Target, a bacterial type II toxin-antitoxin system HicB family antitoxin: MSEYPFELHSLSEEDGGGYLITFPDFSECISDGETPEEAIRNGMDALRETIAALESTGFSVPKPGIA

Starting antibody Fv: VH: QVQLPESGPRLVKPSETLSLTCSVSGESISNSGYYWTWIRQHPGKGLEWIGNIHYSGSTNYSPSLKTRLTISIDTSKNQFYLRLNSATAADTAVYYCARLIAVRSDEGTYSAGIGVWGQGTTVTVSS VL: DIVMTQSPLSLPVTPGEPASISCRSSQSVVNDLGVNLLDWYLQKPGQSPQLLIYLNFLRASGVPDRFSGSGSGTYFTLKISRVEAEDVGVYYCMQSLNGTSTFGQGTKVEIK

This is the structural model for those sequences.
Amino acid sequence: MSEYPFELHSLSEEDGGGYLITFPDFSECISDGETPEEAIRNGMDALRETIAALESTGFSVPKPGIA
Amino acid sequence: QVQLPESGPRLVKPSETLSLTCSVSGESISNSGYYWTWIRQHPGKGLEWIGNIHYSGSTNYSPSLKTRLTISIDTSKNQFYLRLNSATAADTAVYYCARLIAVRSDEGTYSAGIGVWGQGTTVTVSS
Amino acid sequence: DIVMTQSPLSLPVTPGEPASISCRSSQSVVNDLGVNLLDWYLQKPGQSPQLLIYLNFLRASGVPDRFSGSGSGTYFTLKISRVEAEDVGVYYCMQSLNGTSTFGQGTKVEIK
């Protein structure tokens, strides 16, 4: 399985602070954390679960690299 | 499955230009989430990073090579290229193309690992 | 340029035992977000390199959990909790701070 790109965004104090991780290839794979590393760890867990869910229901897993 | 075959002349004469092509297959090279990367390995030695290119055309070059180095991209052919001018015997190496993860963030873009490598191609610079 | 220095350069191992490789950078490889831009690669004999660990803490897809990365700033360690015969090869660290990258000189792991 190829490594998927991800994006990391800071959250404003109004949004509770911390960091948001998103995966451009997966519209519903999103997570957060109080630090960048925590957000990234939580995001990788969410990605693994998202892929597992797609496979278990017979949907195709998007390939890395959607522009 | 993404693959990154390298191609180009295996023998280059001194003072000529070393030119290689990486043909990306299995996915589009037009992806903001990657840097398209060149790396080499001299005989019996370790890995040396050469440089990379984003599909937008933005490049990063090794300081030791930058005066001789051009990396370019052709998105319509799904290819990126290495040109190293004024070749010498010291440029003899195995050359790899590779795909590096680019992490986009509010603070800018940074690199996060080379997950896909080509098989490598040997280039010999010899009179 | 950020210089990456690996230790040891040669590491004979016995299968089943732990192994540890260190990588030291001439300056911090932590970016403005506090993320260590430090990767580990393995090149098995006759093969292209493969990613093991990226961002110091993430295991690449398909890499066994006996591999782990630790450290911060200027000093990093790759650990193999129980070495297997298939783990032989040359290990490289790589930093990618400031848009350019440098590899360490490599650590050759071989069966004693």

The site spanned the target's N-terminus and first strand (M1 to S10), Y19, a helix face from P36 to M44, and the K63 to G65 loop. H: and L: mark heavy and light chain residues, numbered sequentially along each chain; target residues have no prefix. All structures and outcomes here were computed, and none was confirmed by experiment.

Let's talk about H:S30L + L:L58K. H:S30 in CDR-H1 had no steady contact, while L:L58 in CDR-L2 packed on I40 and M44. The pair was predicted to hurt binding badly relative to the starting baseline. The model could no longer place the antibody reliably. A charge on that greasy helix patch was a plausible culprit, though the swaps weren't separated.

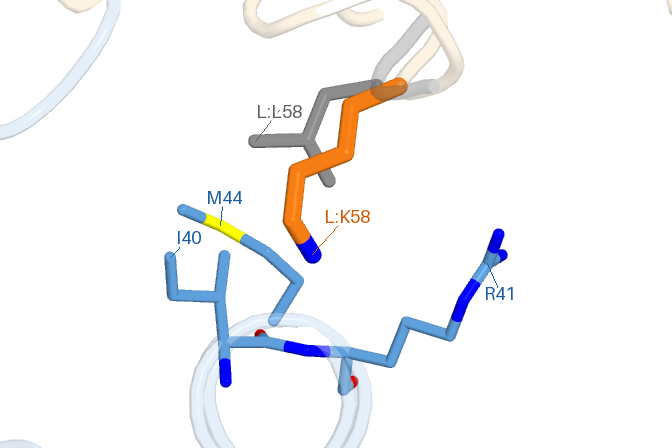
L:L58K overlaid on the earlier pose near I40, R41 and M44, with the old side chain gray, the new one orange and target residues blue. Each close-up shows one of several predicted models, with close polar atoms joined by dashes; a bond that most other predictions lack is treated as absent in the text.

The next design was L:V35P + L:S61H. L:V35 in CDR-L1 grazed P36, and L:S61 in CDR-L2 packed on M1 and hydrogen-bonded to E3 through its backbone. Applied to this binder, the pair was predicted to be detrimental. Proline packed on P36 and histidine kept serine's contacts, but CDR-H3 lost some grip on L8, possibly the greater cost.

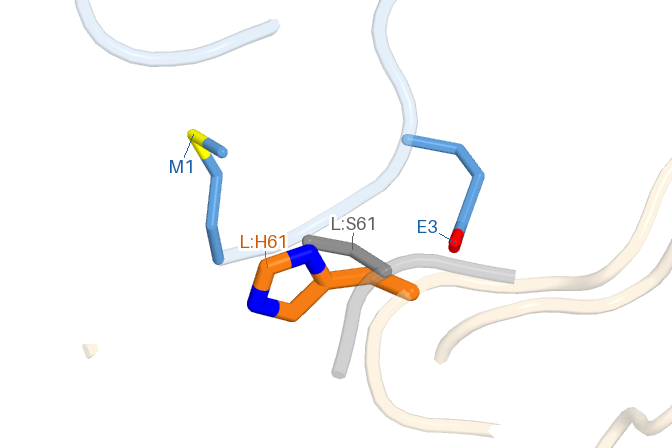
L:S61H with M1 and E3.

In H:Y34H + H:I101P, the CDR-H1 tyrosine had packed on P5 and P64 and hydrogen-bonded to the E3 backbone, while the CDR-H3 isoleucine had packed on E3. After these swaps, the binder likely bound far more loosely. Neither new residue held a steady contact, and the pose shifted. A smaller, more polar ring or a proline-constrained loop could each have been responsible.

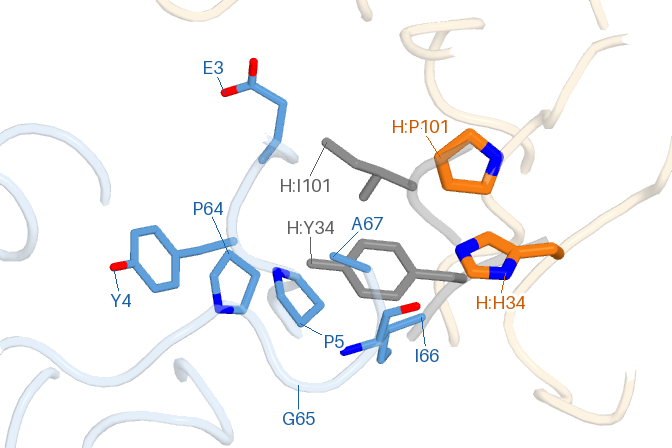
H:Y34H + H:I101P with E3 to P5 and P64 to A67.

L:L58D changed only the leucine resting on I40 and M44. With it in the binder, predicted affinity fell sharply, and no dependable pose emerged. Both charges had now fared badly here, suggesting that the patch needed nonpolar cover.

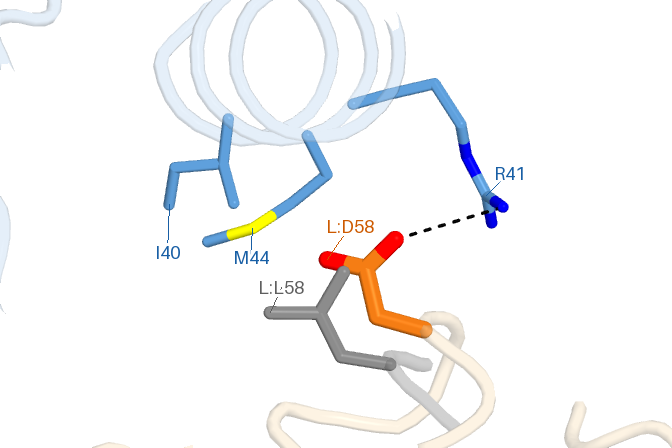
L:L58D with I40, R41 and M44.

H:I101N + H:R104G replaced the isoleucine on E3 and a CDR-H3 arginine that salt-bridged E7 and paired with the L8 backbone. From what the model said, this likely diminished binding. Glycine made backbone bonds to F6 and L8 but couldn't supply the salt bridge. Asparagine only brushed E3, and H:Y34 lost its contacts. Backbone pairing apparently couldn't offset those losses.

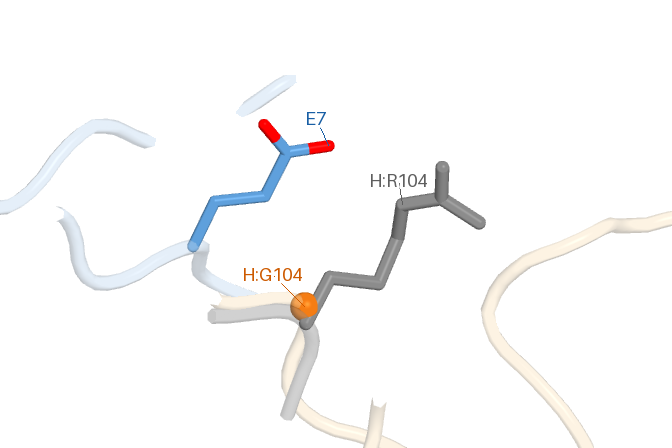
H:R104G with E7.

H:D106N + L:S61K altered the CDR-H3 aspartate bonded to L8, H9 and S10, plus the serine at M1 and E3. This variant was predicted to bind much worse, and its placement was uncertain. Asparagine turns an accepting oxygen into a donor group, which might have upset the hydrogen bonds, but the lysine could also have been at fault.

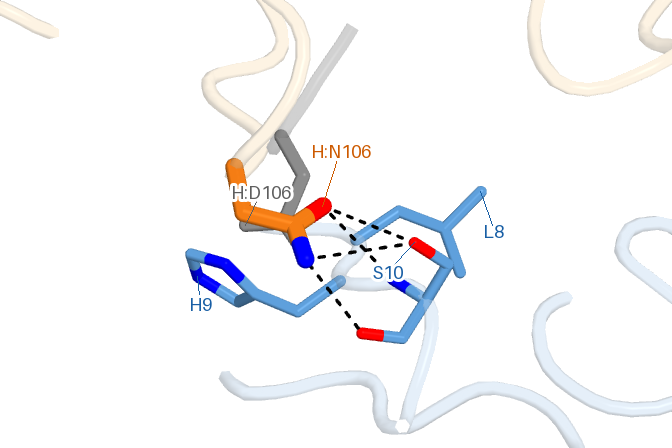
H:D106N with L8, H9 and S10.

Now take L:L55F, at a CDR-L2 leucine that only skimmed F6 and I40. It hurt predicted binding. The ring packed on both residues, yet H:D106 lost its backbone bond to L8 and L:S61 left M1. The added bulk may have nudged its neighbors out of place.

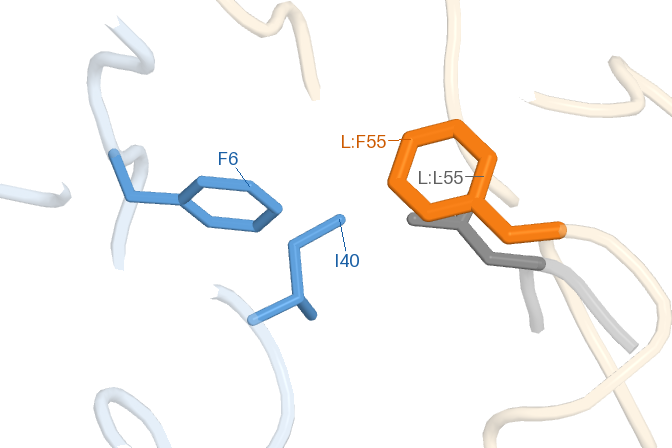
L:L55F with F6 and I40.

H:A102L + H:V103W enlarged two CDR-H3 residues: the alanine had grazed F6 and the valine had packed on it. The pair was predicted to be beneficial and became the baseline. Tryptophan reached F6, L8 and I40, while leucine only brushed P5 and F6. H:R104 gained a backbone bond to F6, though H:S105 and H:D106 lost contacts with L8. A broad ring bridging strand and helix seemed the likeliest explanation, but neither swap was tested alone.

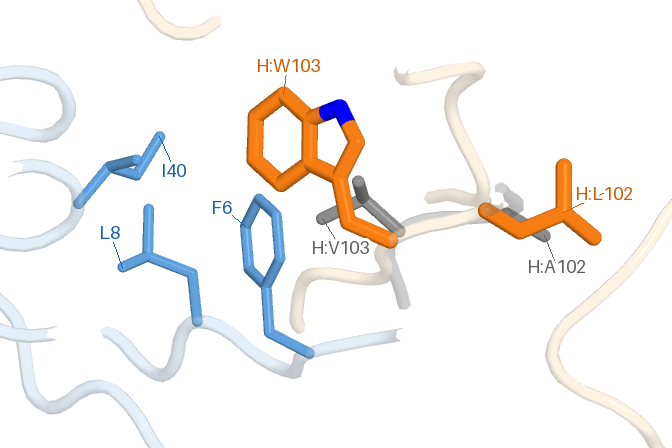
H:A102L + H:V103W with F6, L8 and I40.

H:E27K reversed a CDR-H1 charge that had lightly touched P64. Afterward, the binder likely bound as before, so the baseline stayed. Lysine hydrogen-bonded to the P64 backbone and packed on G65, and H:R99 gained a salt bridge to E3. Light chain losses at M1 and E3 may have canceled those gains.

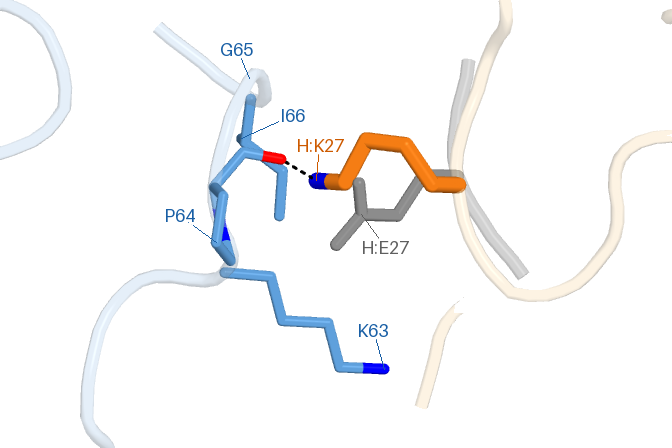
H:E27K with K63 to I66.

H:W103E + L:L33F replaced the new tryptophan on F6, L8 and I40 and a CDR-L1 leucine on P36. With both in, predicted affinity dropped steeply. Glutamate touched P5 and F6 and bonded to the F6 backbone, but left L8 and I40. Phenylalanine moved onto L8, H9, S10 and Y19. Those new contacts probably couldn't repay putting a charge in a hydrophobic spot.

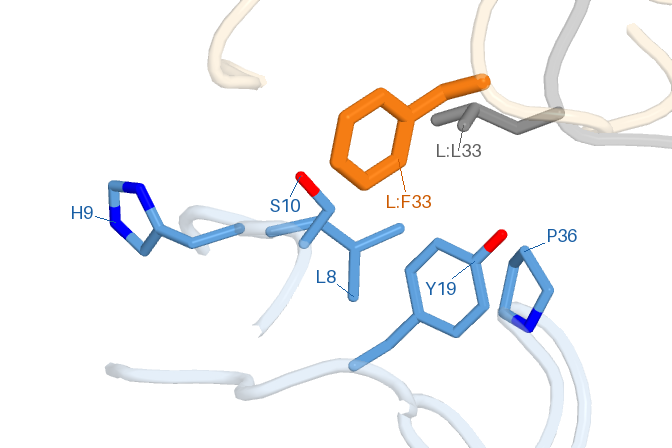
L:L33F with L8, H9, S10, Y19 and P36.

H:Y34I + H:D106R changed the tyrosine on P5 and P64 and the aspartate bonded to H9 and S10. According to the model, binding likely diminished greatly. Neither replacement kept a steady contact, the pose moved, and H:R104 lost its E7 salt bridge. Losing the flat ring, the short acceptor, or both could explain it.

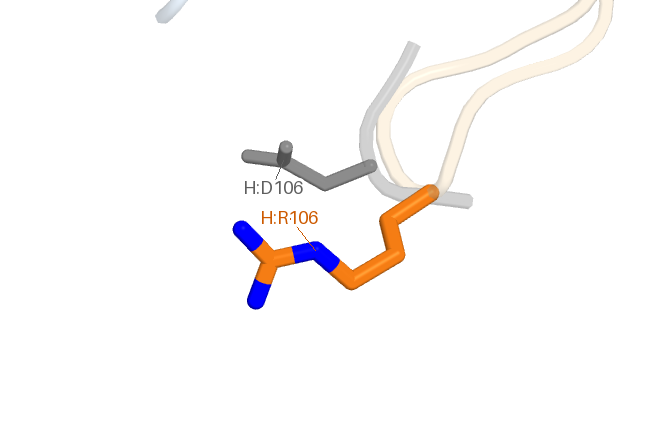
H:D106R, with the earlier binder overlaid on the variant's pose.

H:Y34F removed just the hydroxyl from the ring on P5 and P64. This variant was predicted to bind better and became the baseline. Phenylalanine kept both prolines and added G65. The earlier hydrogen bond to E3 was already absent from the previous baseline, so the hydroxyl may have been paying a desolvation cost for nothing.

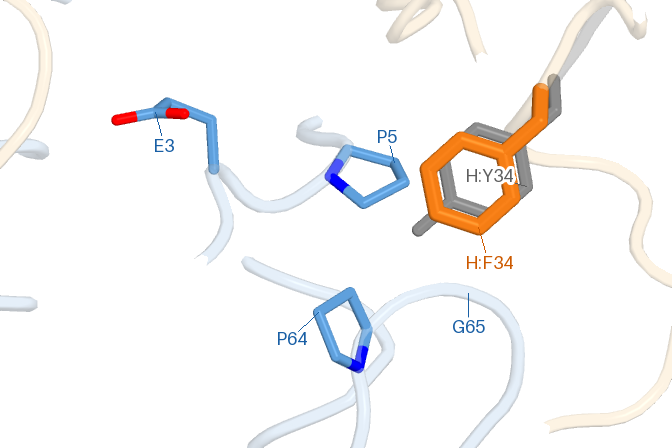
H:Y34F with E3, P5, P64 and G65.

Consider H:L102Y + L:L33E, where the first leucine brushed P5 and F6 and the second packed on P36. The pair hurt predicted binding severely. Both replacements kept those contacts, but H:F34 lost P5 and H:W103 lost I40. Crowding by tyrosine or a charge against proline might have disturbed them; the contacts didn't settle which.

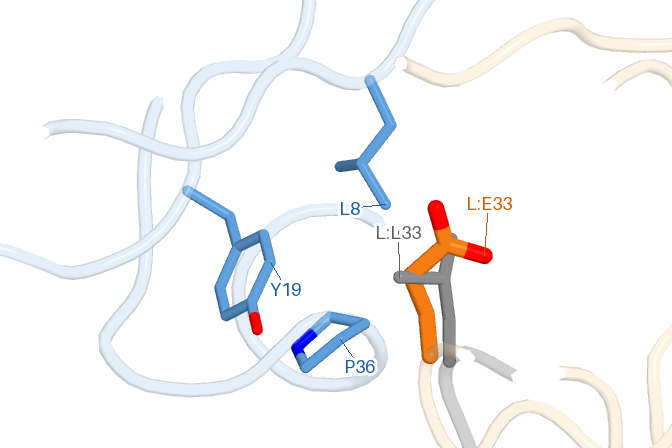
L:L33E with L8, Y19 and P36.

H:F34L + H:W103I made two rings aliphatic, one from P5, P64 and G65 and the other from F6, L8 and I40. The change was predicted to be strongly detrimental. Leucine hardly reached P64, isoleucine held only F6, and the E7 salt bridge disappeared. Hydrophobicity without the rings' breadth seemed insufficient.

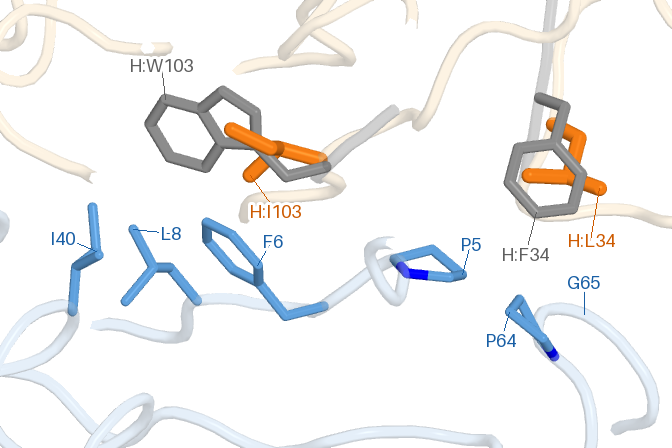
H:F34L + H:W103I with P5, F6, L8, I40, P64 and G65.

H:A112G trimmed a CDR-H3 residue with no steady target contact. After this swap, the binder likely bound about as tightly, and the baseline stood. Glycine made no steady contact either, so the methyl group probably mattered little.

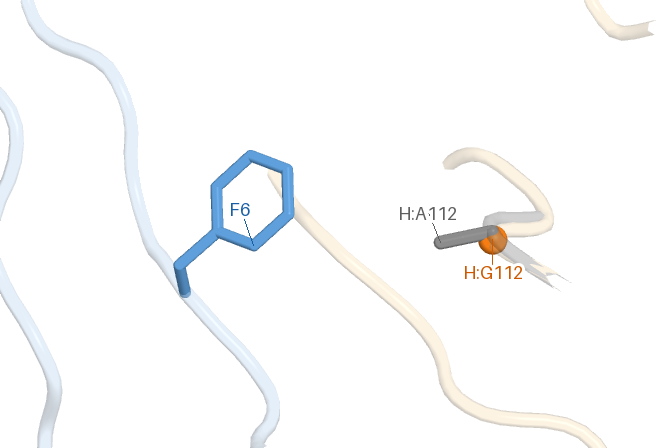
H:A112G with F6.

H:I101L + L:A60D changed the isoleucine on E3 and P5 and a CDR-L2 alanine that grazed E3. With these in the binder, predicted affinity rose, making this the baseline. Leucine packed on S2, Y4 and P5, aspartate hydrogen-bonded to the S2 backbone, and L:Y54 moved from E3 to S2. A better fit to the N-terminus likely outweighed lost hydrogen bonds to K63 and P64, though either swap could have driven it.

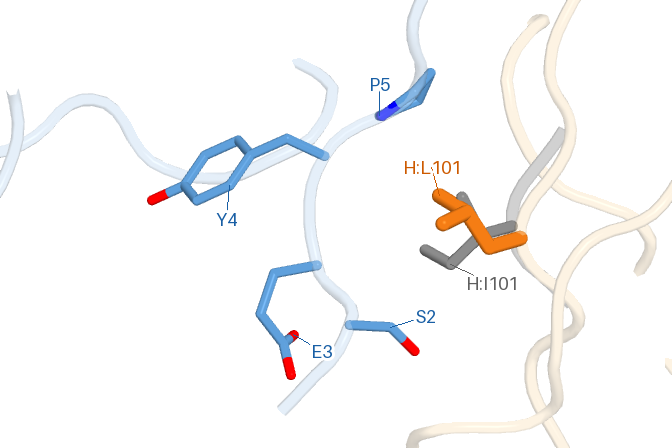
H:I101L with S2, E3, Y4 and P5.

That design was the overall best, with a confidently modelled interface and far better predicted binding than the start. It carried H:Y34F + H:I101L + H:A102L + H:V103W + L:A60D.

Final sequence: VH: QVQLPESGPRLVKPSETLSLTCSVSGESISNSGFYWTWIRQHPGKGLEWIGNIHYSGSTNYSPSLKTRLTISIDTSKNQFYLRLNSATAADTAVYYCARLLLWRSDEGTYSAGIGVWGQGTTVTVSS VL: DIVMTQSPLSLPVTPGEPASISCRSSQSVVNDLGVNLLDWYLQKPGQSPQLLIYLNFLRDSGVPDRFSGSGSGTYFTLKISRVEAEDVGVYYCMQSLNGTSTFGQGTKVEIK

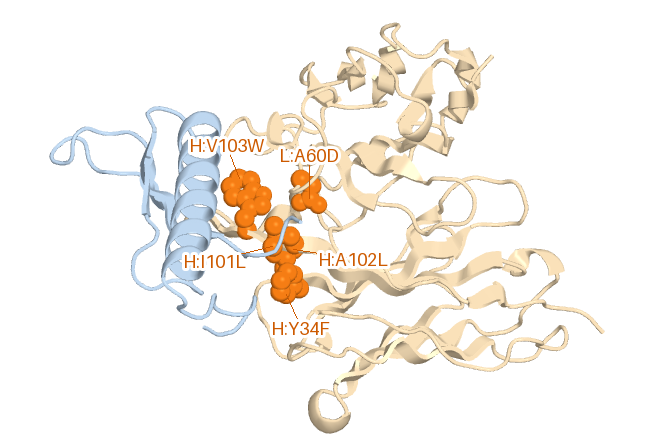
The final complex, with the target pale blue, the binder pale orange and the changed side chains as orange spheres.

For this target, the predictions favored broad aromatics at two places: phenylalanine at H:34 against P5 and P64, and tryptophan at H:103 across F6, L8 and I40. Along the strand, they favored keeping H:R104 for backbone pairing and the E7 salt bridge, and H:D106 for hydrogen bonds to H9 and S10. The helix was best covered by nonpolar side chains: L:L33 on P36, L:L55 on I40, L:F57 across E37, I40 and R41, and L:L58 on M44. At the N-terminus, leucine at H:101 and aspartate at L:60 were favored together.

The clearest things to avoid were charge at L:58 and a bulky ring at L:55. Designs with smaller or charged replacements for the H:34 and H:103 rings also fared poorly, although those swaps always came in pairs. Extra contacts did little for predicted binding when they came at the expense of these anchors.